Target, the cellobiose-specific IIA component of a PTS system from the Terrabacteria group: MEEEKSPMTGMTQEEKDEYVMGKAMDIIMGSGDARLHASKAMDHIAKGELDEAKAELKEADKLQAEAHNVQTEMIQGDIRGGDEKMGYYVLFAHAQDTLMTIQVEINMTKSMLKIAKNYEKRLADLEAKVQG

Starting nanobody, numbered sequentially along its chain: DVQLVESGGGLVQPGGSLRLSCAASGFTSNTKLLSWFRQAPGKEREFIGAISISDGKPYYAVSEKGRFTISRDNSKNTLYLQMNSLRPEDTAVYYCAALVEEEGVFYFGLNLYWGQGTLVTVSS

Here is the predicted structure of the unmutated complex.
């Protein structure tokens, strides 16, 4: 495999600004899509639809991982330096904040699913004892 | 609530031009960018460009620079995408989106609000 050139090689500053903007938008879009699935999972949990919630969280994980890969690639390029050095962009920094807070929401929803499964089992066991 | 409605899609021949419109309403001070995306058949939705609400400066994906122009009519709350020198690979559903800073119970960050999309077909 030959040496991989960054798409940023040879870019003017204006072109770099636009490239970084696009990557920030990719992160925001991808993590936002992941959040929609986490939201649906929470709605399912509230209704006792725990298998459906699990399926939504699996999709959320997939989309979040893809968005996180975009961030990782940009950070690694910035560390390498040279033409891949992006510098500081407020929008990209805020896209990273967005990604991280959405990860917390996904993690909390997963915890809620575990709690719901545990209590659903305990209620079913109690109901069986009460009814005989 | 931010609401976005795209229009102006249709069939156009290669080399032609088309202007898309997005009627937008419900902005708050937290609305930061208005933007265009597209999704070609079988592909992921991709960013085309955006315009800043605060200063009106447009930003473009590098691959689309020179053929597409983003502008905004503040008096009508309308976002435009002027597309020139169209190619068959520009065939896609085009989406208008608003980038909004939001706060929720466990969340503080950016979110995109989407229109329903308008289809552009570039074919001889």
């Amino acid at each position: 495999m030959e040496e991989e050139k960054s798409p940023m090689t040879g870019m003017t500053q204006e072109e770099k600004d636009e490239y970084v903007m696009g990557k920030a938008m990719d992160i925001i879009m991808g993590s936002g899509d992941a959040r929609l699935h986490a939201s649906k999972a929470m709605d399912h949990i509230a209704k006792g639809e725990l298998d459906e919630a699990k399926a939504e969280l699996k999709e959320a994980d997939k989309l979040q991982a893809e968005a996180h890969n975009v961030q990782t690639e940009m950070i690694q390029g910035d560390i390498r330096g040279g033409d891949e050095k992006m510098g500081y962009y407020v929008l990209f920094a805020h896209a990273q904040d967005t990604l991280m807070t959405i990860q917390v929401e996904i993690n909390m929803t997963k915890s809620m699913l575990k709690i719901a499964k545990n209590y659903e089992k305990r209620l079913a066991d109690l109901e069986a004892k009460v009814q005989g | 609530d931010v609401q976005l409605v795209e229009s102006g899609g249709g069939l156009v021949q290669p080399g032609g031009s088309l202007r898309l419109s997005c009627a937008a309403s419900g902005f708050t001070s937290n609305t930061k960018l208005l933007s265009w995306f597209r999704q070609a058949p079988g592909k992921e939705r991709e960013f085309i460009g955006a315009i800043s609400i605060s200063d009106g400066k447009p930003y473009y994906a590098v691959s689309e620079k020179g053929r597409f122009t983003i502008s905004r009519d503040n008096s009508k709350n309308t976002l435009y995408l002027q597309m020139n020198s169209l190619r068959p690979e520009d065939t896609a559903v085009y989406y208008c989106a608003a980038l909004v800073e939001e706060e929720g119970v466990f969340y503080f960050g950016l979110n995109l609000y989407w229109g329903q999309g308008t289809l552009v077909t570039v074919s001889s």

Every structure and binding outcome here is computed, not measured.

What is the effect of L33E and E101V on how well the binder recognises the target?

Result: Predicted recognition suffers greatly, and the starting design stays. Binder L33, in CDR1, grazes target M21, M25 and L91, so glutamate would bring a charge to a nonpolar patch. In CDR3, valine cannot keep the hydrogen bond from binder E101 to target H94. Either change could be costly, but the variant cannot be placed reliably on the target.

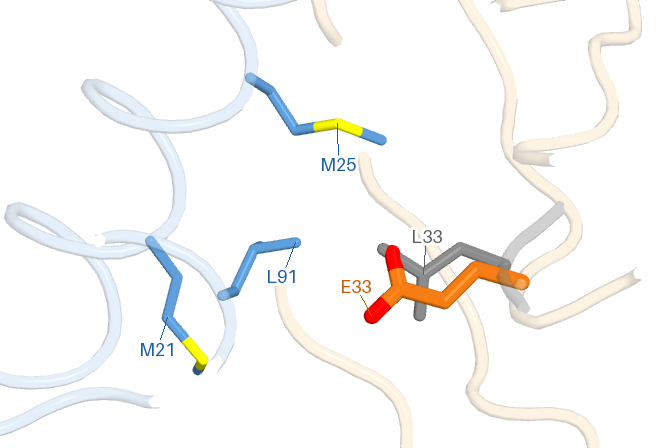
L33E beside target M21, M25 and L91, with the old side chain gray, the new one orange and target residues blue. In every panel, a dashed line is a polar contact in that particular model; the text goes by what most predictions agree on, which may be fewer bonds.

Does the variant with S35D and L110I weaken or strengthen the binder's association with the target?

Result: It is predicted to weaken it, and neither substitution is kept. Binder S35, in CDR1, lies at the edge of target M25, while L110, in CDR3, rests against target I28 and H94 and forms a backbone hydrogen bond to T98. The variant's binding position is uncertain. Aspartate may be unwelcome beside methionine, or isoleucine, which branches nearer the backbone, may fit poorly in leucine's place.

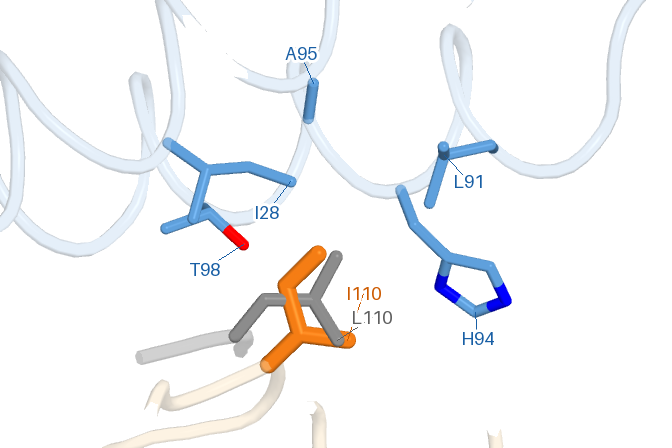
L110I among target I28, L91, H94, A95 and T98.

How does the Y59F substitution alter the interaction between binder and target?

Result: The modelled interaction is enhanced, making this the best design so far. In CDR2, Y59 contacts target M21, whereas F59 also reaches E18 and M25. Binder L33 settles against target M25 and L91, and binder Y107 against target T101, although binder F47 leaves M21. Removing the hydroxyl probably lets the ring sit more snugly among the methionines, with no polar group to bury.

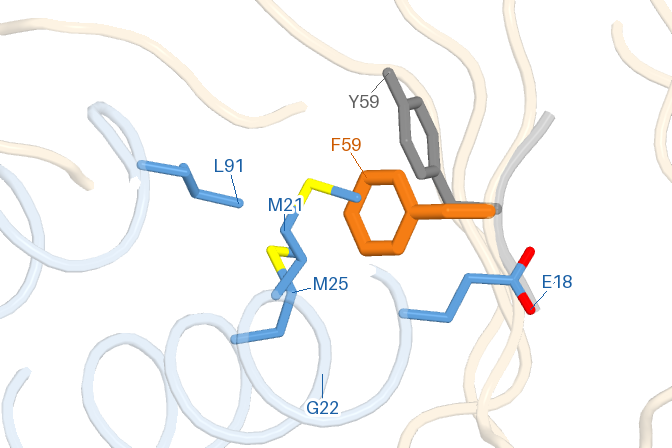
Y59F with target E18, M21, G22, M25 and L91.

How do E102D and L110T affect recognition of the target?

Result: Computed recognition suffers, so both CDR3 substitutions are dropped. Binder T110 keeps the backbone hydrogen bond to target T98 but loses leucine's packing against I28 and H94. The shorter binder D102 gives up a marginal contact with target R35. Elsewhere, binder L99 gains target M25 and binder Y107 loses its packing against T101. Lost nonpolar contact at 110 seems the likelier cause, though the changes are not tested separately.

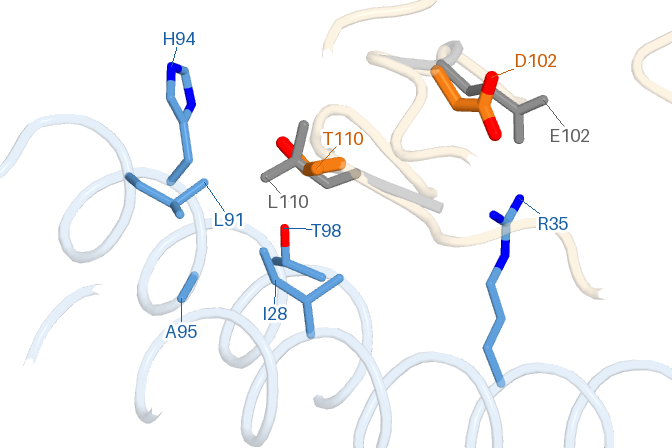
L110T and E102D near target I28, R35, H94 and T98.

Does the variant with P58T and G109I weaken or strengthen the association?

Result: It strengthens the predicted association and becomes the best design so far. Binder G109, in CDR3, only skims target T98, but I109 lies against R35, T98 and T101. Nearby, binder V105 gains packing and a backbone hydrogen bond with target E105, and binder F106 meets target V104. Binder Y107 releases target R35 and I102, and binder L33 releases L91. Isoleucine plausibly fills space that glycine leaves empty, although T58, in CDR2, now brushes target E18 and may contribute.

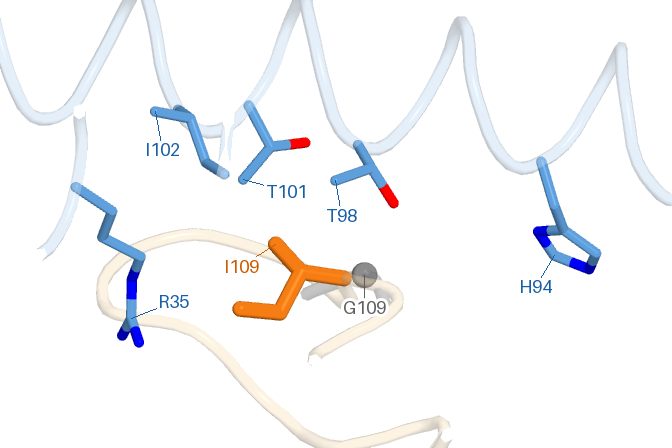
G109I with target R35, H94, T98, T101 and I102.

How do K57S, F59Y and Y107G alter the interaction?

Result: The predicted interaction is diminished, and none is retained. Binder position 57, in CDR2, has no lasting contact with either side chain, and 107 stays at the fringe of target T101. Y59 keeps target M21 but loses E18 and M25, while binder L33 leaves M25 and binder F47 returns to M21. This largely reverses the changes seen with Y59F, which points to the hydroxyl.

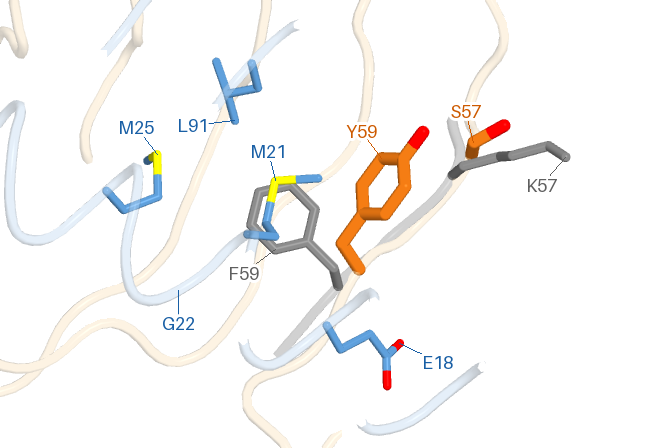
F59Y and K57S with target E18, M21, M25 and L91.

What effect do L33D and F106W have on recognition?

Result: Modelled recognition suffers badly, and the best design so far stands. Binder L33 leans on target M25, and F106, in CDR3, covers target V104, E105 and M108. Aspartate would replace a nonpolar contact with a charge, echoing L33E, while tryptophan may be too bulky for its site. With no dependable structure of this complex, both explanations are tentative.

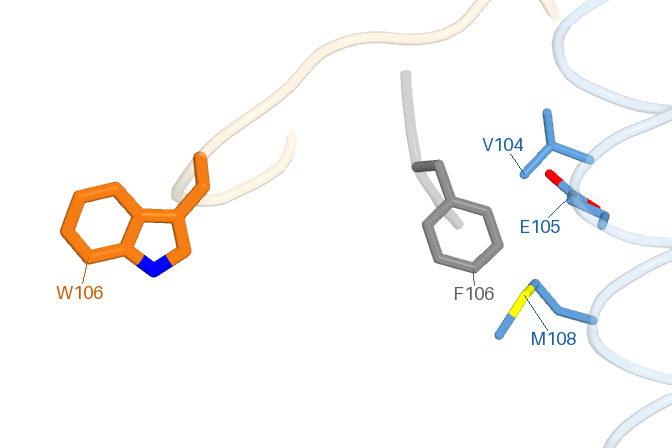
F106W, laid onto the earlier design's pose, beside target V104, E105 and M108.

Does combining I109L, L110H and L112I weaken or strengthen the association?

Result: It is expected to weaken it sharply, so the variant is set aside. Beforehand, these CDR3 residues form a nonpolar strip, with I109 on target R35, T98 and T101, L110 on I28 and H94, and L112 on I28 and M29. Histidine adds polarity and the other substitutions move side-chain branches, which could spoil the fit. No trustworthy bound arrangement emerges to show which matters most.

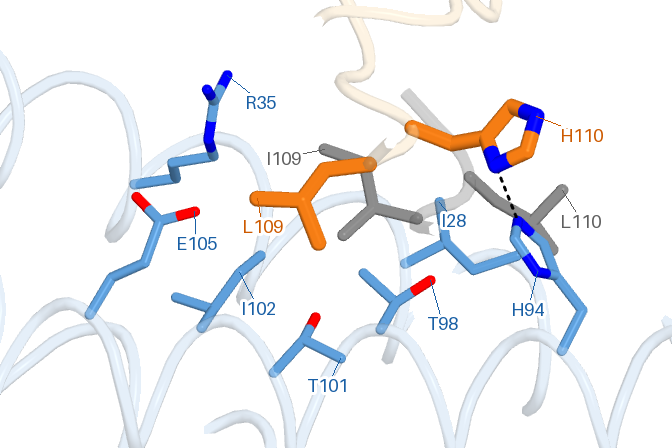
L110H and I109L near target I28, R35, H94, T98 and T101.

How is the interaction altered by F59Y and V105L?

Result: The computed interaction is diminished, and the pair is not adopted. Binder L105, in CDR3, preserves valine's packing and backbone hydrogen bond with target E105. Y59 holds target E18 and M21 but loses M25. Binder L33 shifts from M25 to M21, joined there by binder F47, and binder V62 loses target Y19. Poorer packing around M25 probably outweighs any relief as binder E44 moves away from the like-charged target E66.

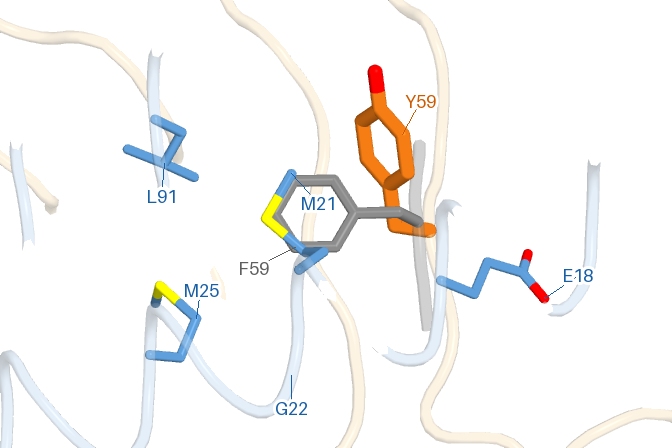
F59Y alongside target E18, M21, G22, M25 and L91.

What does L99I do to the binder's recognition of the target?

Result: Predicted recognition looks essentially the same, and L99 stays. This CDR3 side chain trades target I28 for M25, which binder L33 loses. Binder V105 and Y107 pick up target V104 and D97 respectively, while binder F106 lets go of target V104 and E105. The gains and losses appear to cancel.

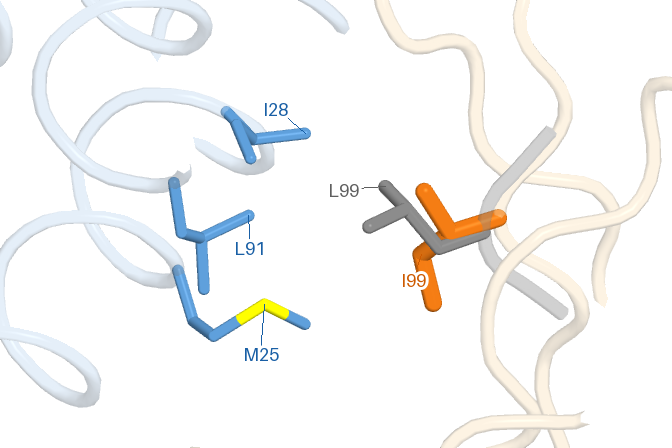
L99I with target M25, I28 and L91.

Does the variant with N30S, F59Y and Y107G weaken or strengthen the association?

Result: It weakens the modelled association and is discarded. Binder position 30, in CDR1, makes no stable contact before or after, and 107 still only grazes target T101. Y59 again loses target E18 and M25, with binder L33 leaving M25 and binder F47 regaining M21. The recurrence of this pattern suggests that tyrosine is the main liability.

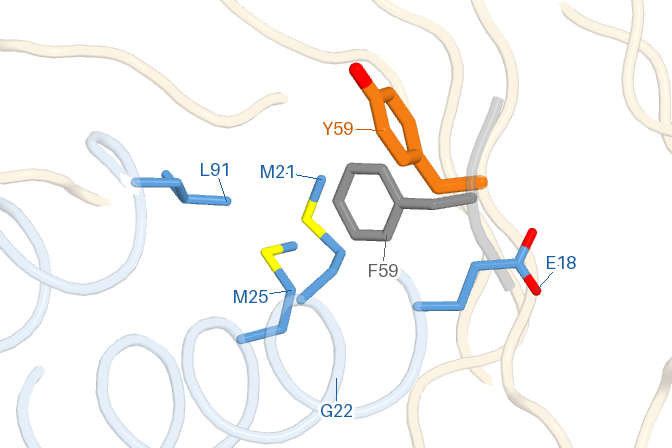
F59Y near target E18, M21, M25 and L91.

How does the I109Y substitution alter the interaction?

Result: The predicted interaction is greatly diminished, so I109 remains. Tyrosine keeps contact with target T98 but loses R35 and T101. Target E105 also loses its hydrogen bond to the backbone of binder V105 and its packing with binder V105 and F106. The long, flat ring seems unable to fit where compact isoleucine does, and may displace the neighbouring stretch of CDR3.

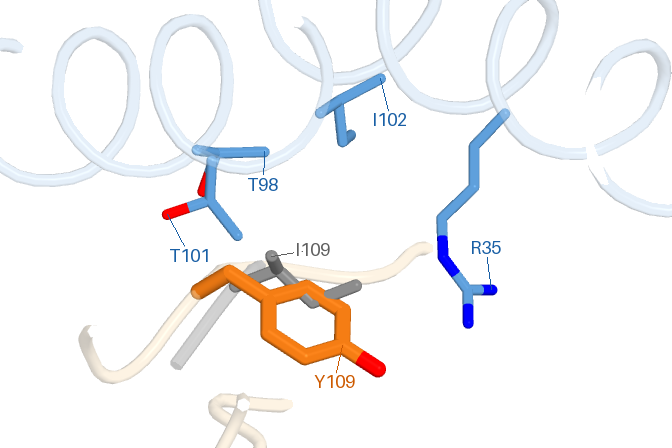
I109Y with target R35, T98, T101 and I102.

What is the effect of F106Y, I109D and L110F on recognition?

Result: Computed recognition suffers severely, and none is carried forward. Aspartate at binder 109 might pair with target R35, but it removes the hydrocarbon that lies against R35, T98 and T101. F110 would need more room at target I28 and H94, and Y106 adds a hydroxyl near target V104 and M108. These are inferences from the earlier contacts, since the variant's placement is unresolved.

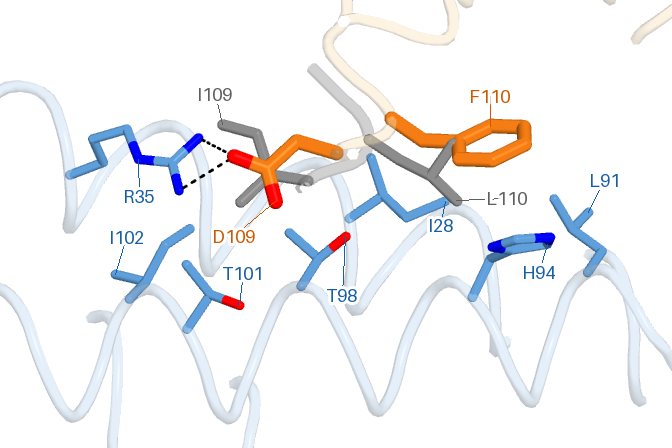
I109D and L110F among target I28, R35, H94, T98 and T101.

Does combining V105L, Y107G and N111T weaken or strengthen the association?

Result: It is predicted to strengthen it, and all three CDR3 substitutions enter the best design so far. Binder L105 keeps the packing and backbone hydrogen bond with target E105, G107 remains marginal at target T101, and T111 drops a faint contact with target R35. These contacts do not explain the gain. V105L and Y107G appear earlier in poorer variants, but always with F59Y, so a poor combination need not condemn each member.

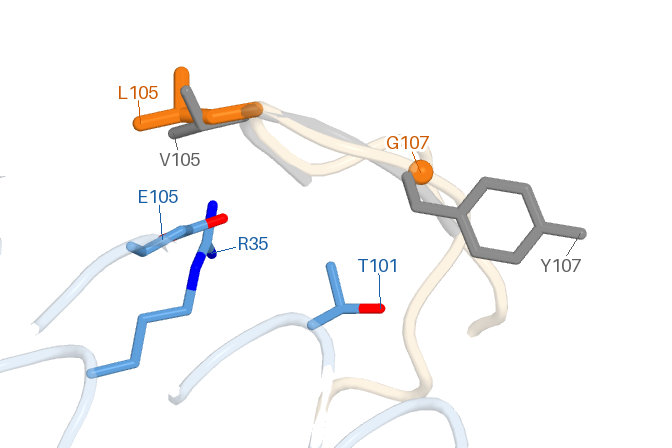
V105L and Y107G with target R35, T101 and E105.

How do F59Y, E103P and I109A alter the interaction?

Result: The modelled interaction is much diminished, and the variant is rejected. Binder Y59 and L33 both lose target M25, while the small A109 retains target T98 but no longer reaches R35 or T101. Thinner packing in both patches could account for the large drop. Binder position 103, in CDR3, has no persistent contact either way, though proline could constrain the loop.

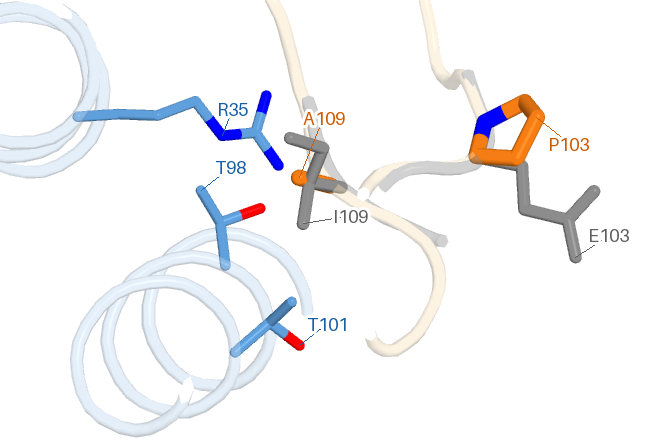
I109A and E103P with target R35, T98 and T101.

How does L112Y affect recognition of the target?

Result: Predicted recognition suffers greatly, so L112 is kept. Tyrosine maintains leucine's contacts with target I28 and M29 and extends to M25, but the binder's framework residue F37 loses M25. The larger ring may crowd a patch that is already well filled, so touching more of the target need not mean fitting it better.

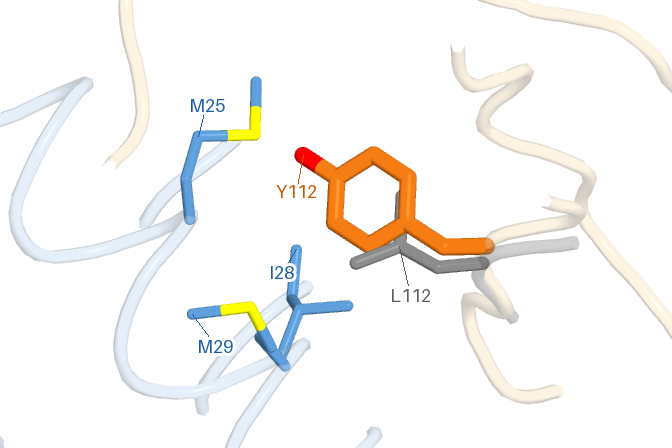
L112Y beside target M25, I28 and M29.

The best design overall carries P58T, Y59F, V105L, Y107G, G109I and N111T, and is predicted to bind far better than the start, with a confidently modelled interface: DVQLVESGGGLVQPGGSLRLSCAASGFTSNTKLLSWFRQAPGKEREFIGAISISDGKTFYAVSEKGRFTISRDNSKNTLYLQMNSLRPEDTAVYYCAALVEEEGLFGFILTLYWGQGTLVTVSS

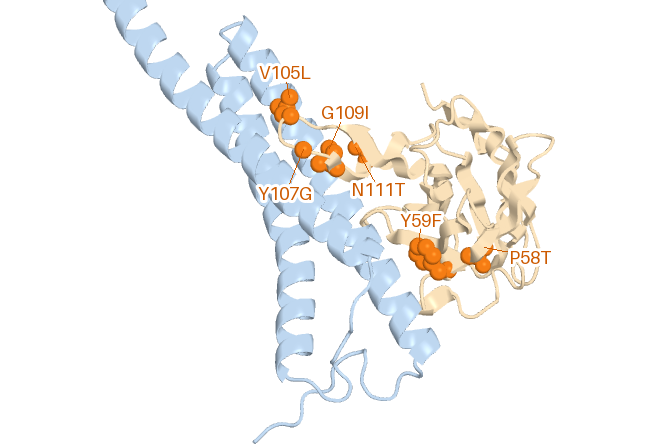
The whole final complex, with the target pale blue, the binder pale orange and side chains that differ from the start as orange spheres.

The predictions favor closely fitted nonpolar side chains along this target's helices. Binder L33, F37, F47 and F59 gather around target M25, while L99, L110 and L112 cover target I28, and F37, R45, L112 and W114 meet target M29. Phenylalanine is preferred to tyrosine at binder 59, and leucine to tyrosine at 112, whereas 99 accepts leucine or isoleucine. Leucine also looks best at 33 and 110, although these change only alongside other positions.

Elsewhere in CDR3, the predictions favor isoleucine at 109 against target R35, T98 and T101, with binder F106 lying over target V104, E105 and M108. Hydrogen bonds join binder E101 to target H94, and the backbones of binder Y60, L105 and L110 to target E18, E105 and T98 respectively.

The clearest thing to avoid is tyrosine at binder 59, 109 or 112. Combined variants also caution against acidic residues at 33, 35 or 109, alanine at 109, and polar or differently shaped side chains at 110.